# Mutating a minibinder against a GIY-YIG nuclease family protein

The target was a GIY-YIG nuclease family protein from Bacillota.

Target sequence: MDDYEFKGVKLTPKVFEKLLIQLFDGKQFERKDAIDKIRKYHVENGGIVEENRDLVSVFKKASQNLKSSNSGLTNKSYGDWELHYQVKELQGVVEHVEDKTIDYAVDEIFGSGDNSVYLYYYDIYKRLAEEHGETTWPCKIGRTDRDPIQRVIGQAGTCYPELPHVALIIHCDDSSLLENAVHNVLKAQNKWMSSAPGTEWFVTSPDKVKKIYFMIQEEK

Starting binder sequence: DKSDKQSEAIFNLMESLYKILKRRIKRALKKLSGSSSSDDDAIKKFFKKFKKSKKKIKKLVPRLLEI

Backbone model:
């Protein structure tokens, strides 16, 4: 069988990326039209689309992946897209595992809502702390009302020879309130790195912040 | 000096927890009322829940600081 590469495969963001390139390279399109055509094409060729799958979310993740890889995707205006695909290595688009909507490795993702609180650190600081027998290290804890992975990538830029290690993404309804509570716990513990750039660096760990979050959540 | 900073941080922590609590109670009451607003009963239920939860927050702060 050499017909359809994604026969029997769920319509994941990675699969959607490939179909977007295949069907829309060199074209201008609206998000709704792209979703409708790709869904239809995938199903007609033997692909699987779960009935309750949020295809707008799938499009958003696929478009972020294409934009972050400089693959020639441009958002011309709200809901209006144009693709001029540059040939690049797009590997591993056939997956046997469940939907992995995040290309960036993230240790733990929990909670629900359209806001996020995230925790990342650079591996060198964790390794240094461990060499000194310590269990905490500099961690950045921030919030966003947009895609947390894109937020982390944008903050990191190209100033460091490694990517940030994203340990936690906590989805929530109001990230400002949650972030402030977590920050204030850590400040009350005297763990705030007040000399670091910005206001969001703390000497802590993903495990400690996770415990803080769940303790706040249980105080009903 | 450091004692003053710790006291301020604890105050800010309590305020953060009260804001989270107030938002949760408002959302719960809105769902229960089903848009039946200006009910004295709803106001009394809000204050009763708020008082109970404030006591929980005072107990929560020391536990958070132990993490």
């Amino acid at each position: 069988m050499d017909d359809y590469e994604f026969k029997g495969v769920k319509l994941t963001p990675k699969v959607f990326e490939k179909l977007l390139i295949q069907l829309f390279d060199g074209k201008q399109f609206e998000r709704k039209d792209a979703i409708d055509k790709i869904r239809k094409y995938h199903v007609e060729n033997g692909g699987i689309v779960e009935e309750n799958r949020d295809l707008v979310s799938v499009f958003k993740k696929a478009s972020q992946n294409l934009k972050s890889s400089n693959s020639g995707l441009t958002n011309k205006s709200y809901g209006d897209w144009e693709l001029h695909y540059q040939v690049k290595e797009l590997q591993g688009v056939v997956e046997h595992v469940e939907d992995k909507t995040i290309d960036y490795a993230v240790d733990e993702i929990f909670g629900s809502g359209d806001n996020s609180v995230y925790l990342y650190y650079y591996d060198i600081y964790k390794r240094l702390a461990e060499e000194h027998g310590e269990t905490t290290w500099p961690c950045k804890i921030g919030r966003t009302d947009r895609d947390p992975i894109q937020r982390v990538i944008g903050q990191a830029g190209t100033c460091y020879p490694e990517l940030p290690h994203v340990a936690l993404i906590i989805h929530c309804d109001d990230s400002s309130l949650l972030e402030n509570a977590v920050h204030n716990v850590l400040k009350a513990q005297n763990k705030w790195m007040s000399s670091a750039p910005g206001t969001e660096w703390f000497v802590t760990s993903p495990d400690k912040v996770k415990k803080i979050y769940f303790m706040i959540q249980e105080e009903k | 000096d450091k004692s003053d900073k710790q006291s301020e941080a604890i105050f800010n922590l309590m305020e953060s927890l009260y804001k989270i609590l107030k938002r949760r109670i408002k959302r719960a009451l809105k769902k229960l009322s089903g848009s039946s607003s200006s009910d004295d009963d709803a106001i009394k239920k809000f204050f009763k829940k708020f008082k109970k939860s404030k006591k929980k927050i005072k107990k929560l702060v020391p536990r958070l600081l132990e993490i």

All structures and outcomes here were computed rather than measured, with each effect judged by comparing predicted interfaces.

## Design 1: N12M, L13M, L64H

N12M, L13M and L64H gave a large predicted loss against the starting binder. The variant could not be placed reliably on the target. Originally, binder Asn12 made a backbone hydrogen bond to target Asn184, Leu13 lay against target Asn184 and Val185, and Leu64 filled a hydrophobic patch formed by target Val185, Ile212, Met215 and Ile216. A polar histidine plausibly suited that patch poorly, though the methionines may have contributed. The starting binder remained the working design.

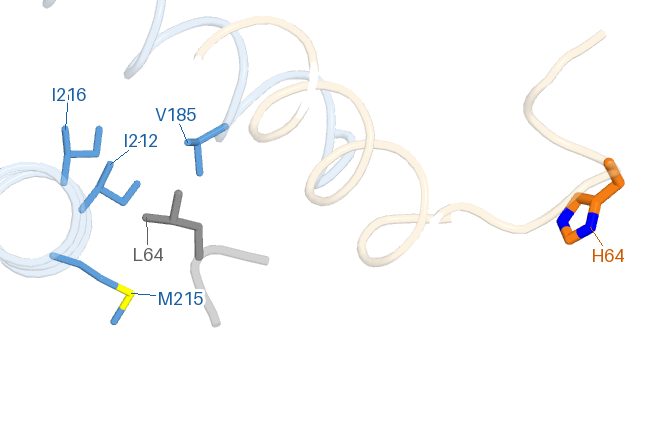
L64H overlaid on the earlier pose near target Val185, Ile212, Met215 and Ile216, with the old side chain gray, the new one orange and target residues blue. Only one of the repeated predictions is pictured each time, with dashes for its possible hydrogen bonds; the text goes by what most predictions agree on, which may be fewer bonds.

## Design 2: I20Y, R23F, R63E

With I20Y, R23F and R63E, the binder came out ahead in the prediction. In its first helix, Ile20 had only grazed the target, whereas Tyr20 reached target Leu177, Leu178 and Ile216 and hydrogen-bonded to Gln217. Phe23 gave up the arginine's salt bridge to target Asp174 but lay across Asp173, Asp174 and Leu177. In the second helix, Glu63 kept contact with target Met215 and lost the salt bridge to Glu218. Added aromatic packing probably outweighed the lost charge pairs. This became the working design.

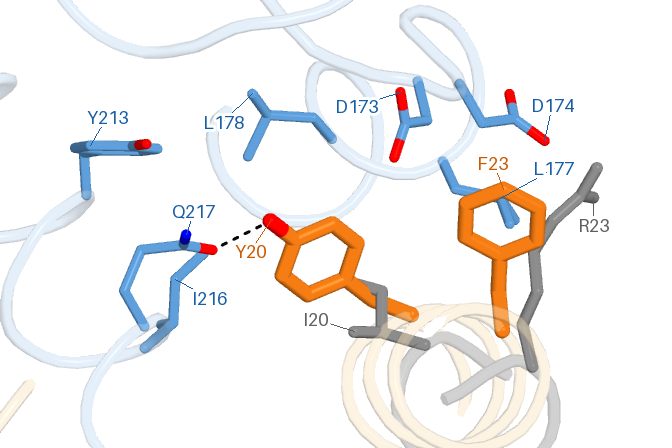
I20Y and R23F beside target Asp173, Asp174, Leu177, Leu178, Ile216 and Gln217.

## Design 3: L21F, E63R, L64F

L21F, E63R and L64F left the prediction essentially unchanged. Binder Phe21 made fuller contact with target Ile216 than leucine had, and Arg63 touched Met215 without recovering its salt bridge. Phe64 preserved the leucine's contacts, suggesting that the patch could accept a larger hydrophobe, although binder Ile67 stopped packing against target Lys208 and Ile212. Design 2 remained the working design.

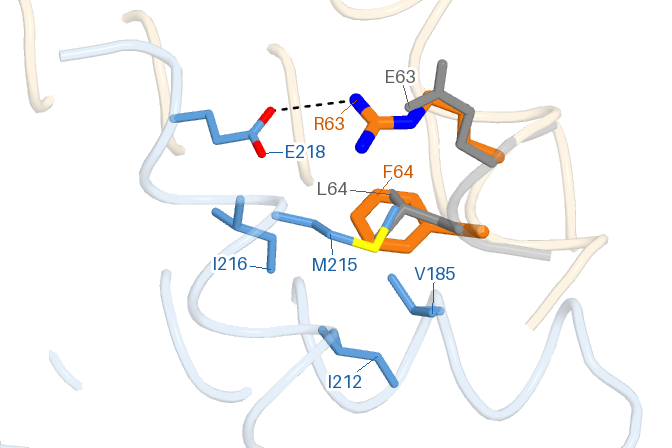
L64F and E63R near target Val185, Ile212, Met215, Ile216 and Glu218.

## Design 4: K19R, R24S, L65G

The design carrying K19R, R24S and L65G was far inferior by the score. No dependable binding arrangement emerged. Binder Lys19 had merely brushed target Leu177, but Arg24 had hydrogen-bonded to the backbone of target Gln217, and Leu65 had covered target Ala188. Serine was probably too short to replace the arginine, and glycine may have loosened the second helix. None was kept.

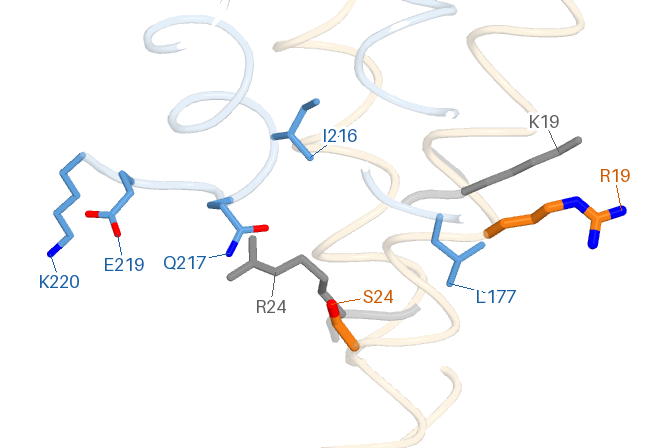
R24S and K19R with target Leu177, Gln217 and Lys220.

## Design 5: F23Y, R24D, I67M

F23Y, R24D and I67M came out behind the working design in the prediction. Neither Tyr23 nor Asp24 held a stable contact with the target, and binder Arg27 lost its salt bridge to target Asp173. At the binder's C-terminus, Met67 retained most of the isoleucine's contacts. The trouble therefore seemed to lie in the first helix, where aspartate brought negative charge toward an already acidic surface. The mutations were dropped.

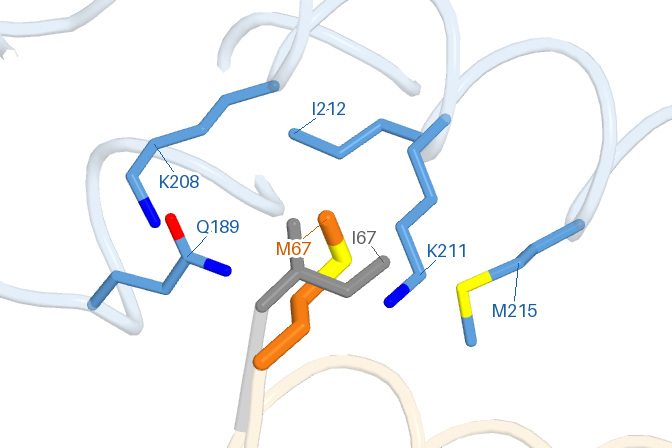
I67M among target Lys208, Lys211, Ile212 and Met215.

## Design 6: L13D, K19L, R27L

A large predicted loss followed L13D, K19L and R27L. The complex had no trustworthy geometry. Aspartate put a charge where binder Leu13 had rested against target Val185, and Leu27 could not form the salt bridge to target Asp173. Either could have been costly, while Lys19 had little contact to lose. The working design stood.

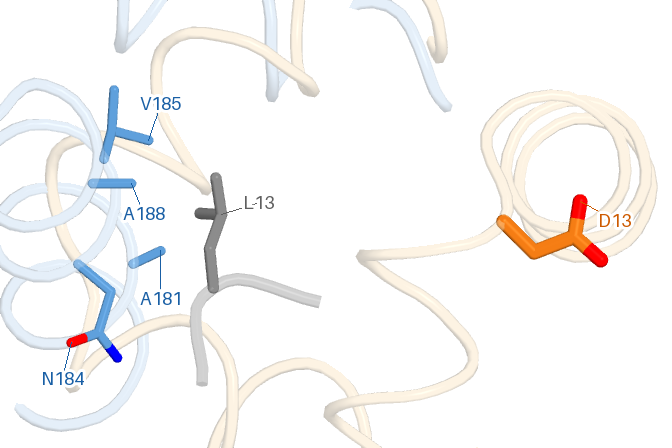
L13D overlaid on the earlier pose beside target Ala181, Asn184, Val185 and Ala188.

## Design 7: L13Q, F23L, S53P

Together, L13Q, F23L and S53P fell far behind in the prediction. The binder's placement was uncertain. Glutamine made position 13 polar opposite target Val185, and leucine removed the ring that had covered target Asp173, Asp174 and Leu177. Binder Ser53 had scarcely met the target, but a proline there could have disrupted the second helix. All were discarded.

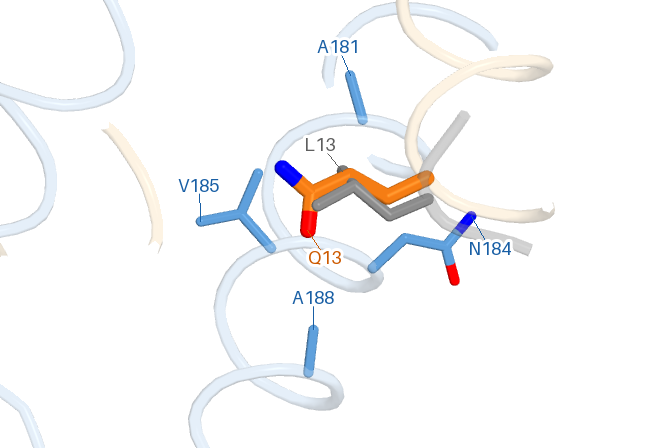
L13Q facing target Ala181, Asn184, Val185 and Ala188.

## Design 8: S16D, L64F, I67L

S16D, L64F and I67L proved far inferior by the score. There was no reliable complex to inspect. Since Phe64 had been tolerated in design 3, suspicion fell more on the other mutations. Binder Ser16 had hydrogen-bonded to target Asn184, where a charged aspartate may have fitted badly, and leucine reshaped the terminal side chain lying against target Lys211, Ile212 and Met215. Design 2 stayed in place.

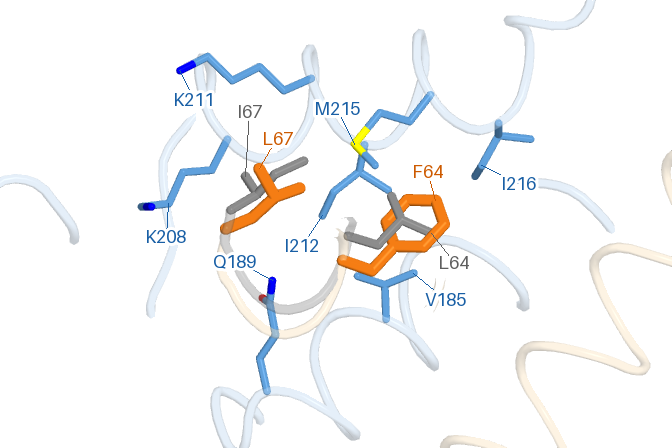
L64F and I67L near target Val185, Lys208, Lys211, Ile212, Met215 and Ile216.

## Design 9: R24M, R27K, L64D

Introducing R24M, R27K and L64D brought a large predicted loss. The binder found no convincing position. Methionine could not reproduce the side-chain hydrogen bonding of Arg24 to target Gln217, although Lys27 at least kept a positive charge for target Asp173. Asp64 would have buried a carboxylate among target Val185, Ile212, Met215 and Ile216, probably the harshest change. Nothing was carried forward.

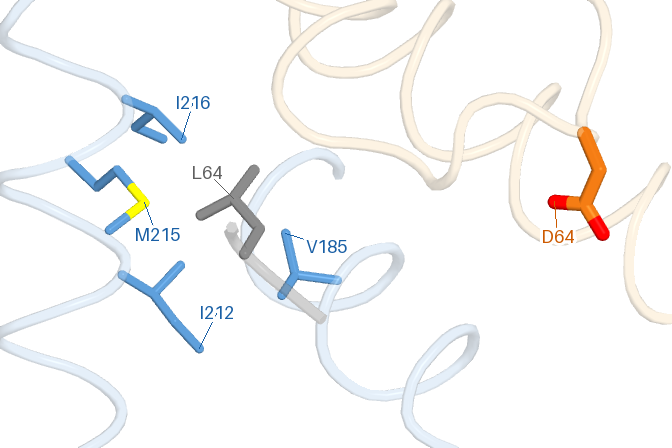
L64D overlaid on the earlier pose against target Val185, Ile212, Met215 and Ile216.

## Design 10: A9K, L21F, I67M

A9K, L21F and I67M yielded a predicted gain over design 2. Binder Lys9 kept the alanine's contact with target Ala188 and was long enough to hydrogen-bond to Asn190 in the adjoining loop. Phe21 again settled against target Ile216. Met67 lay along target Lys208, Lys211 and Ile212, but lost the Met215 contact and the backbone hydrogen bond to Lys208. The lysine's new bond was an attractive explanation, though no design tested it alone. All three mutations entered the working design.

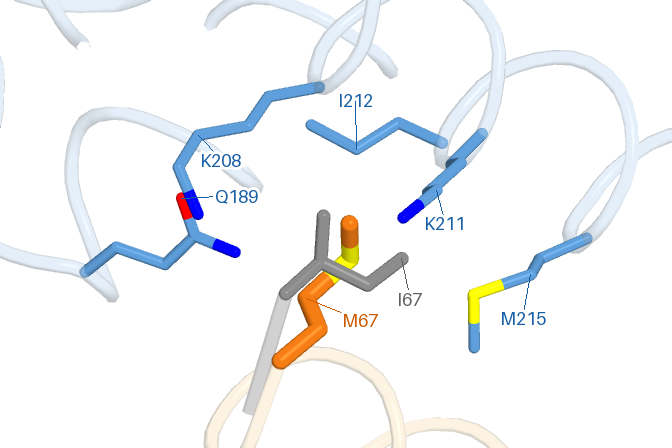
I67M, with the old binder overlaid on the new pose, near target Lys208, Lys211, Ile212 and Met215.

## Design 11: K30R, L60F, E63N

K30R, L60F and E63N came out far behind design 10 in the prediction. The contacts did not explain it. Binder position 30 stayed clear of the target, Phe60 met target Met215 and Ile216 just as leucine had, and Asn63, like the glutamate, only skimmed Met215. The mutations were set aside.

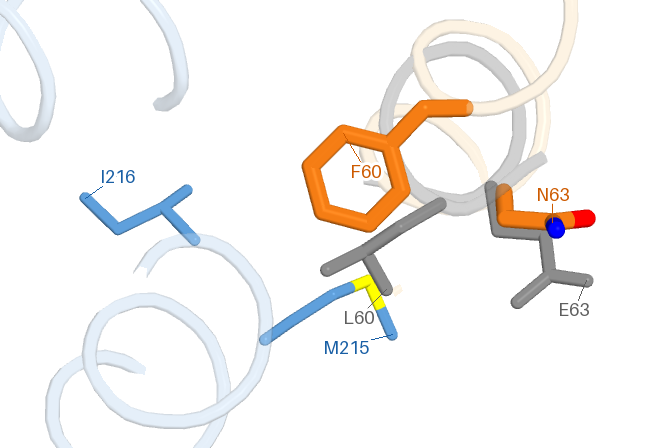
L60F and E63N beside target Met215 and Ile216.

## Design 12: V61A, E63R, L65A

By the score, V61A, E63R and L65A were level with the working design. Binder position 61 had no lasting contact before or after, and Ala65 still reached target Ala188, suggesting that a small hydrophobe sufficed. Arg63 made fuller contact with target Met215, while binder Leu60 lost Met215 and Ile216, and Leu64 lost Ile216. These shifts may have offset one another. Design 10 was retained.

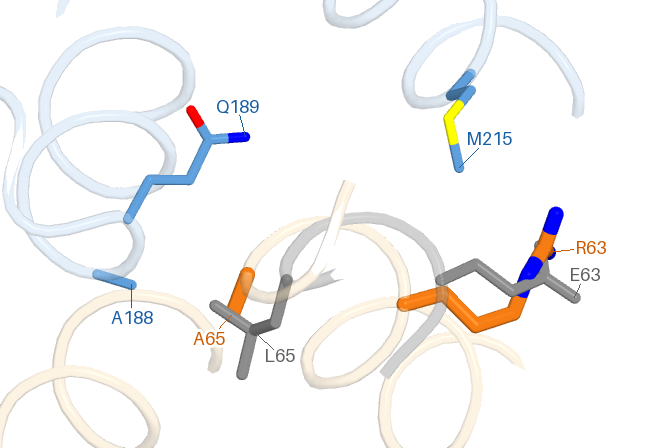
L65A and E63R with target Ala188, Gln189 and Met215.

## Design 13: Q6S, K30Q, S33M

Q6S, K30Q and S33M made no appreciable predicted difference. The shorter Ser6 lost the glutamine's hydrogen bond to the backbone of target Ala188, so that bond appeared dispensable. Binder positions 30 and 33 made no persistent target contact in either form. The working design was unchanged.

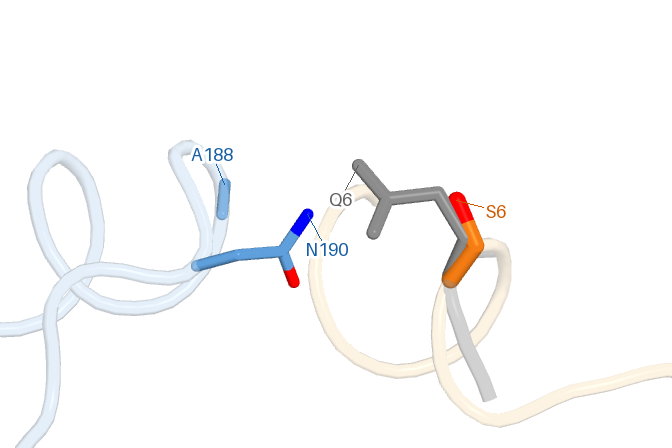
Q6S near target Ala188 and Asn190.

## Design 14: Y20V, K22R, K26R

The combination of Y20V, K22R and K26R was inferior by the score. Binder Val20 touched only target Leu177, giving up Leu178, Ile216 and the hydrogen bond to Gln217. Binder Arg24 also moved its hydrogen bond from the target's Gln217 backbone to that of Ile216. Positions 22 and 26 stayed off the interface, so removing the tyrosine was the likeliest cause. Design 10 stood.

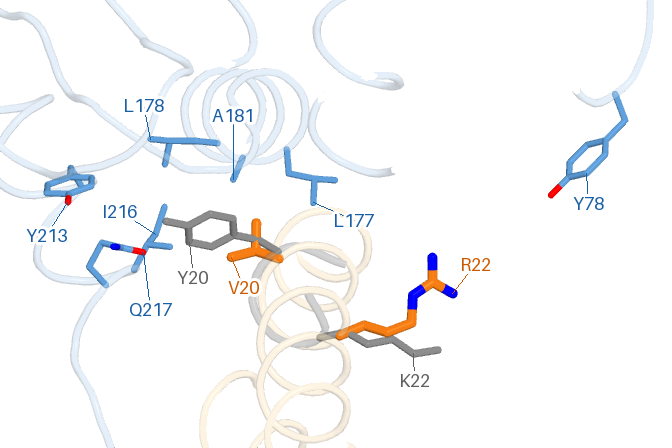
Y20V and K22R, shown with target Leu177, Leu178, Ile216 and Gln217.

## Design 15: F23W, S33D, L65H

F23W, S33D and L65H produced a large predicted loss. The binding arrangement could not be assigned with confidence. Tryptophan may have been too bulky where binder Phe23 lay on target Asp173, Asp174 and Leu177, and histidine may have fitted poorly against target Ala188. Binder Ser33 had no steady contact to lose. These mutations were not kept.

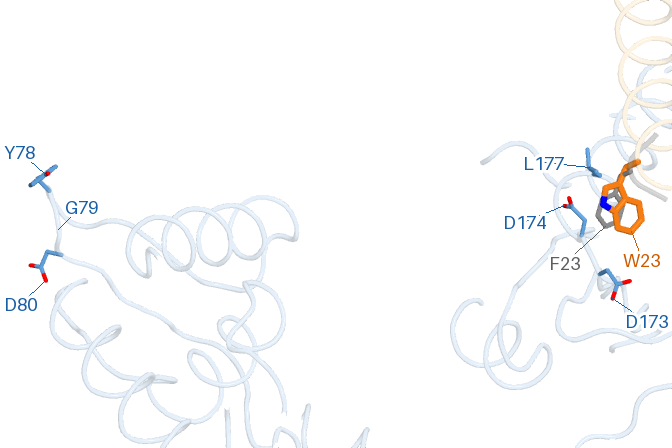
F23W near target Tyr78, Asp173, Asp174 and Leu177.

## The final design

Design 10 was the best overall, far superior to the start by the score and with a confidently predicted interface. It carried A9K, I20Y, L21F, R23F, R63E and I67M.

Final binder sequence: DKSDKQSEKIFNLMESLYKYFKFRIKRALKKLSGSSSSDDDAIKKFFKKFKKSKKKIKKLVPELLEM

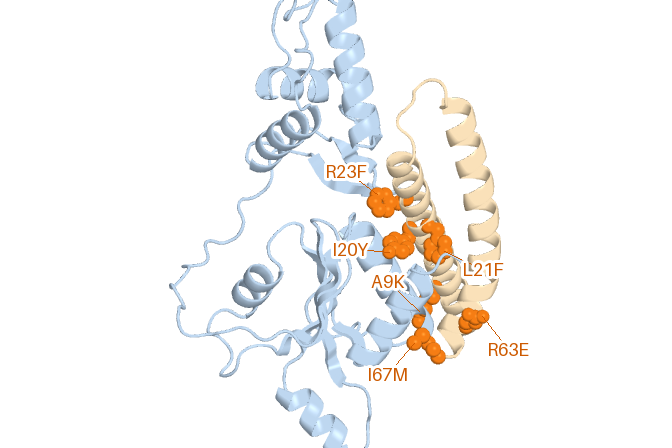
The final complex, with the target pale blue, the binder pale orange and side chains that differ from the start as orange spheres.

## What the predictions favor

The predictions favored a hydrophobic core, with binder Leu13 against target Val185, Leu17 and Phe21 against Ile216, and Leu60 and Leu64 over Met215 and Ile216. Position 64 could also take phenylalanine, and position 65 alanine. Aromatics suited the surface around target Leu177: Tyr20 combined packing with a hydrogen bond to Gln217, and position 23 fared best as phenylalanine.

Around that core, the best design placed Lys9 at target Asn190, Ser16 at Asn184, Arg24 at the Gln217 backbone, Arg27 at Asp173 and Met67 along Lys208, Lys211 and Ile212. Binder positions 6 and 63 seemed more permissive.

The predictions argued against polar or charged side chains at binder positions 13 and 64, aspartate at 16, a small residue at 20, replacing Arg24 or Arg27, and proline or glycine in the second helix. Because mutations always came in groups, each of these preferences remains an inference.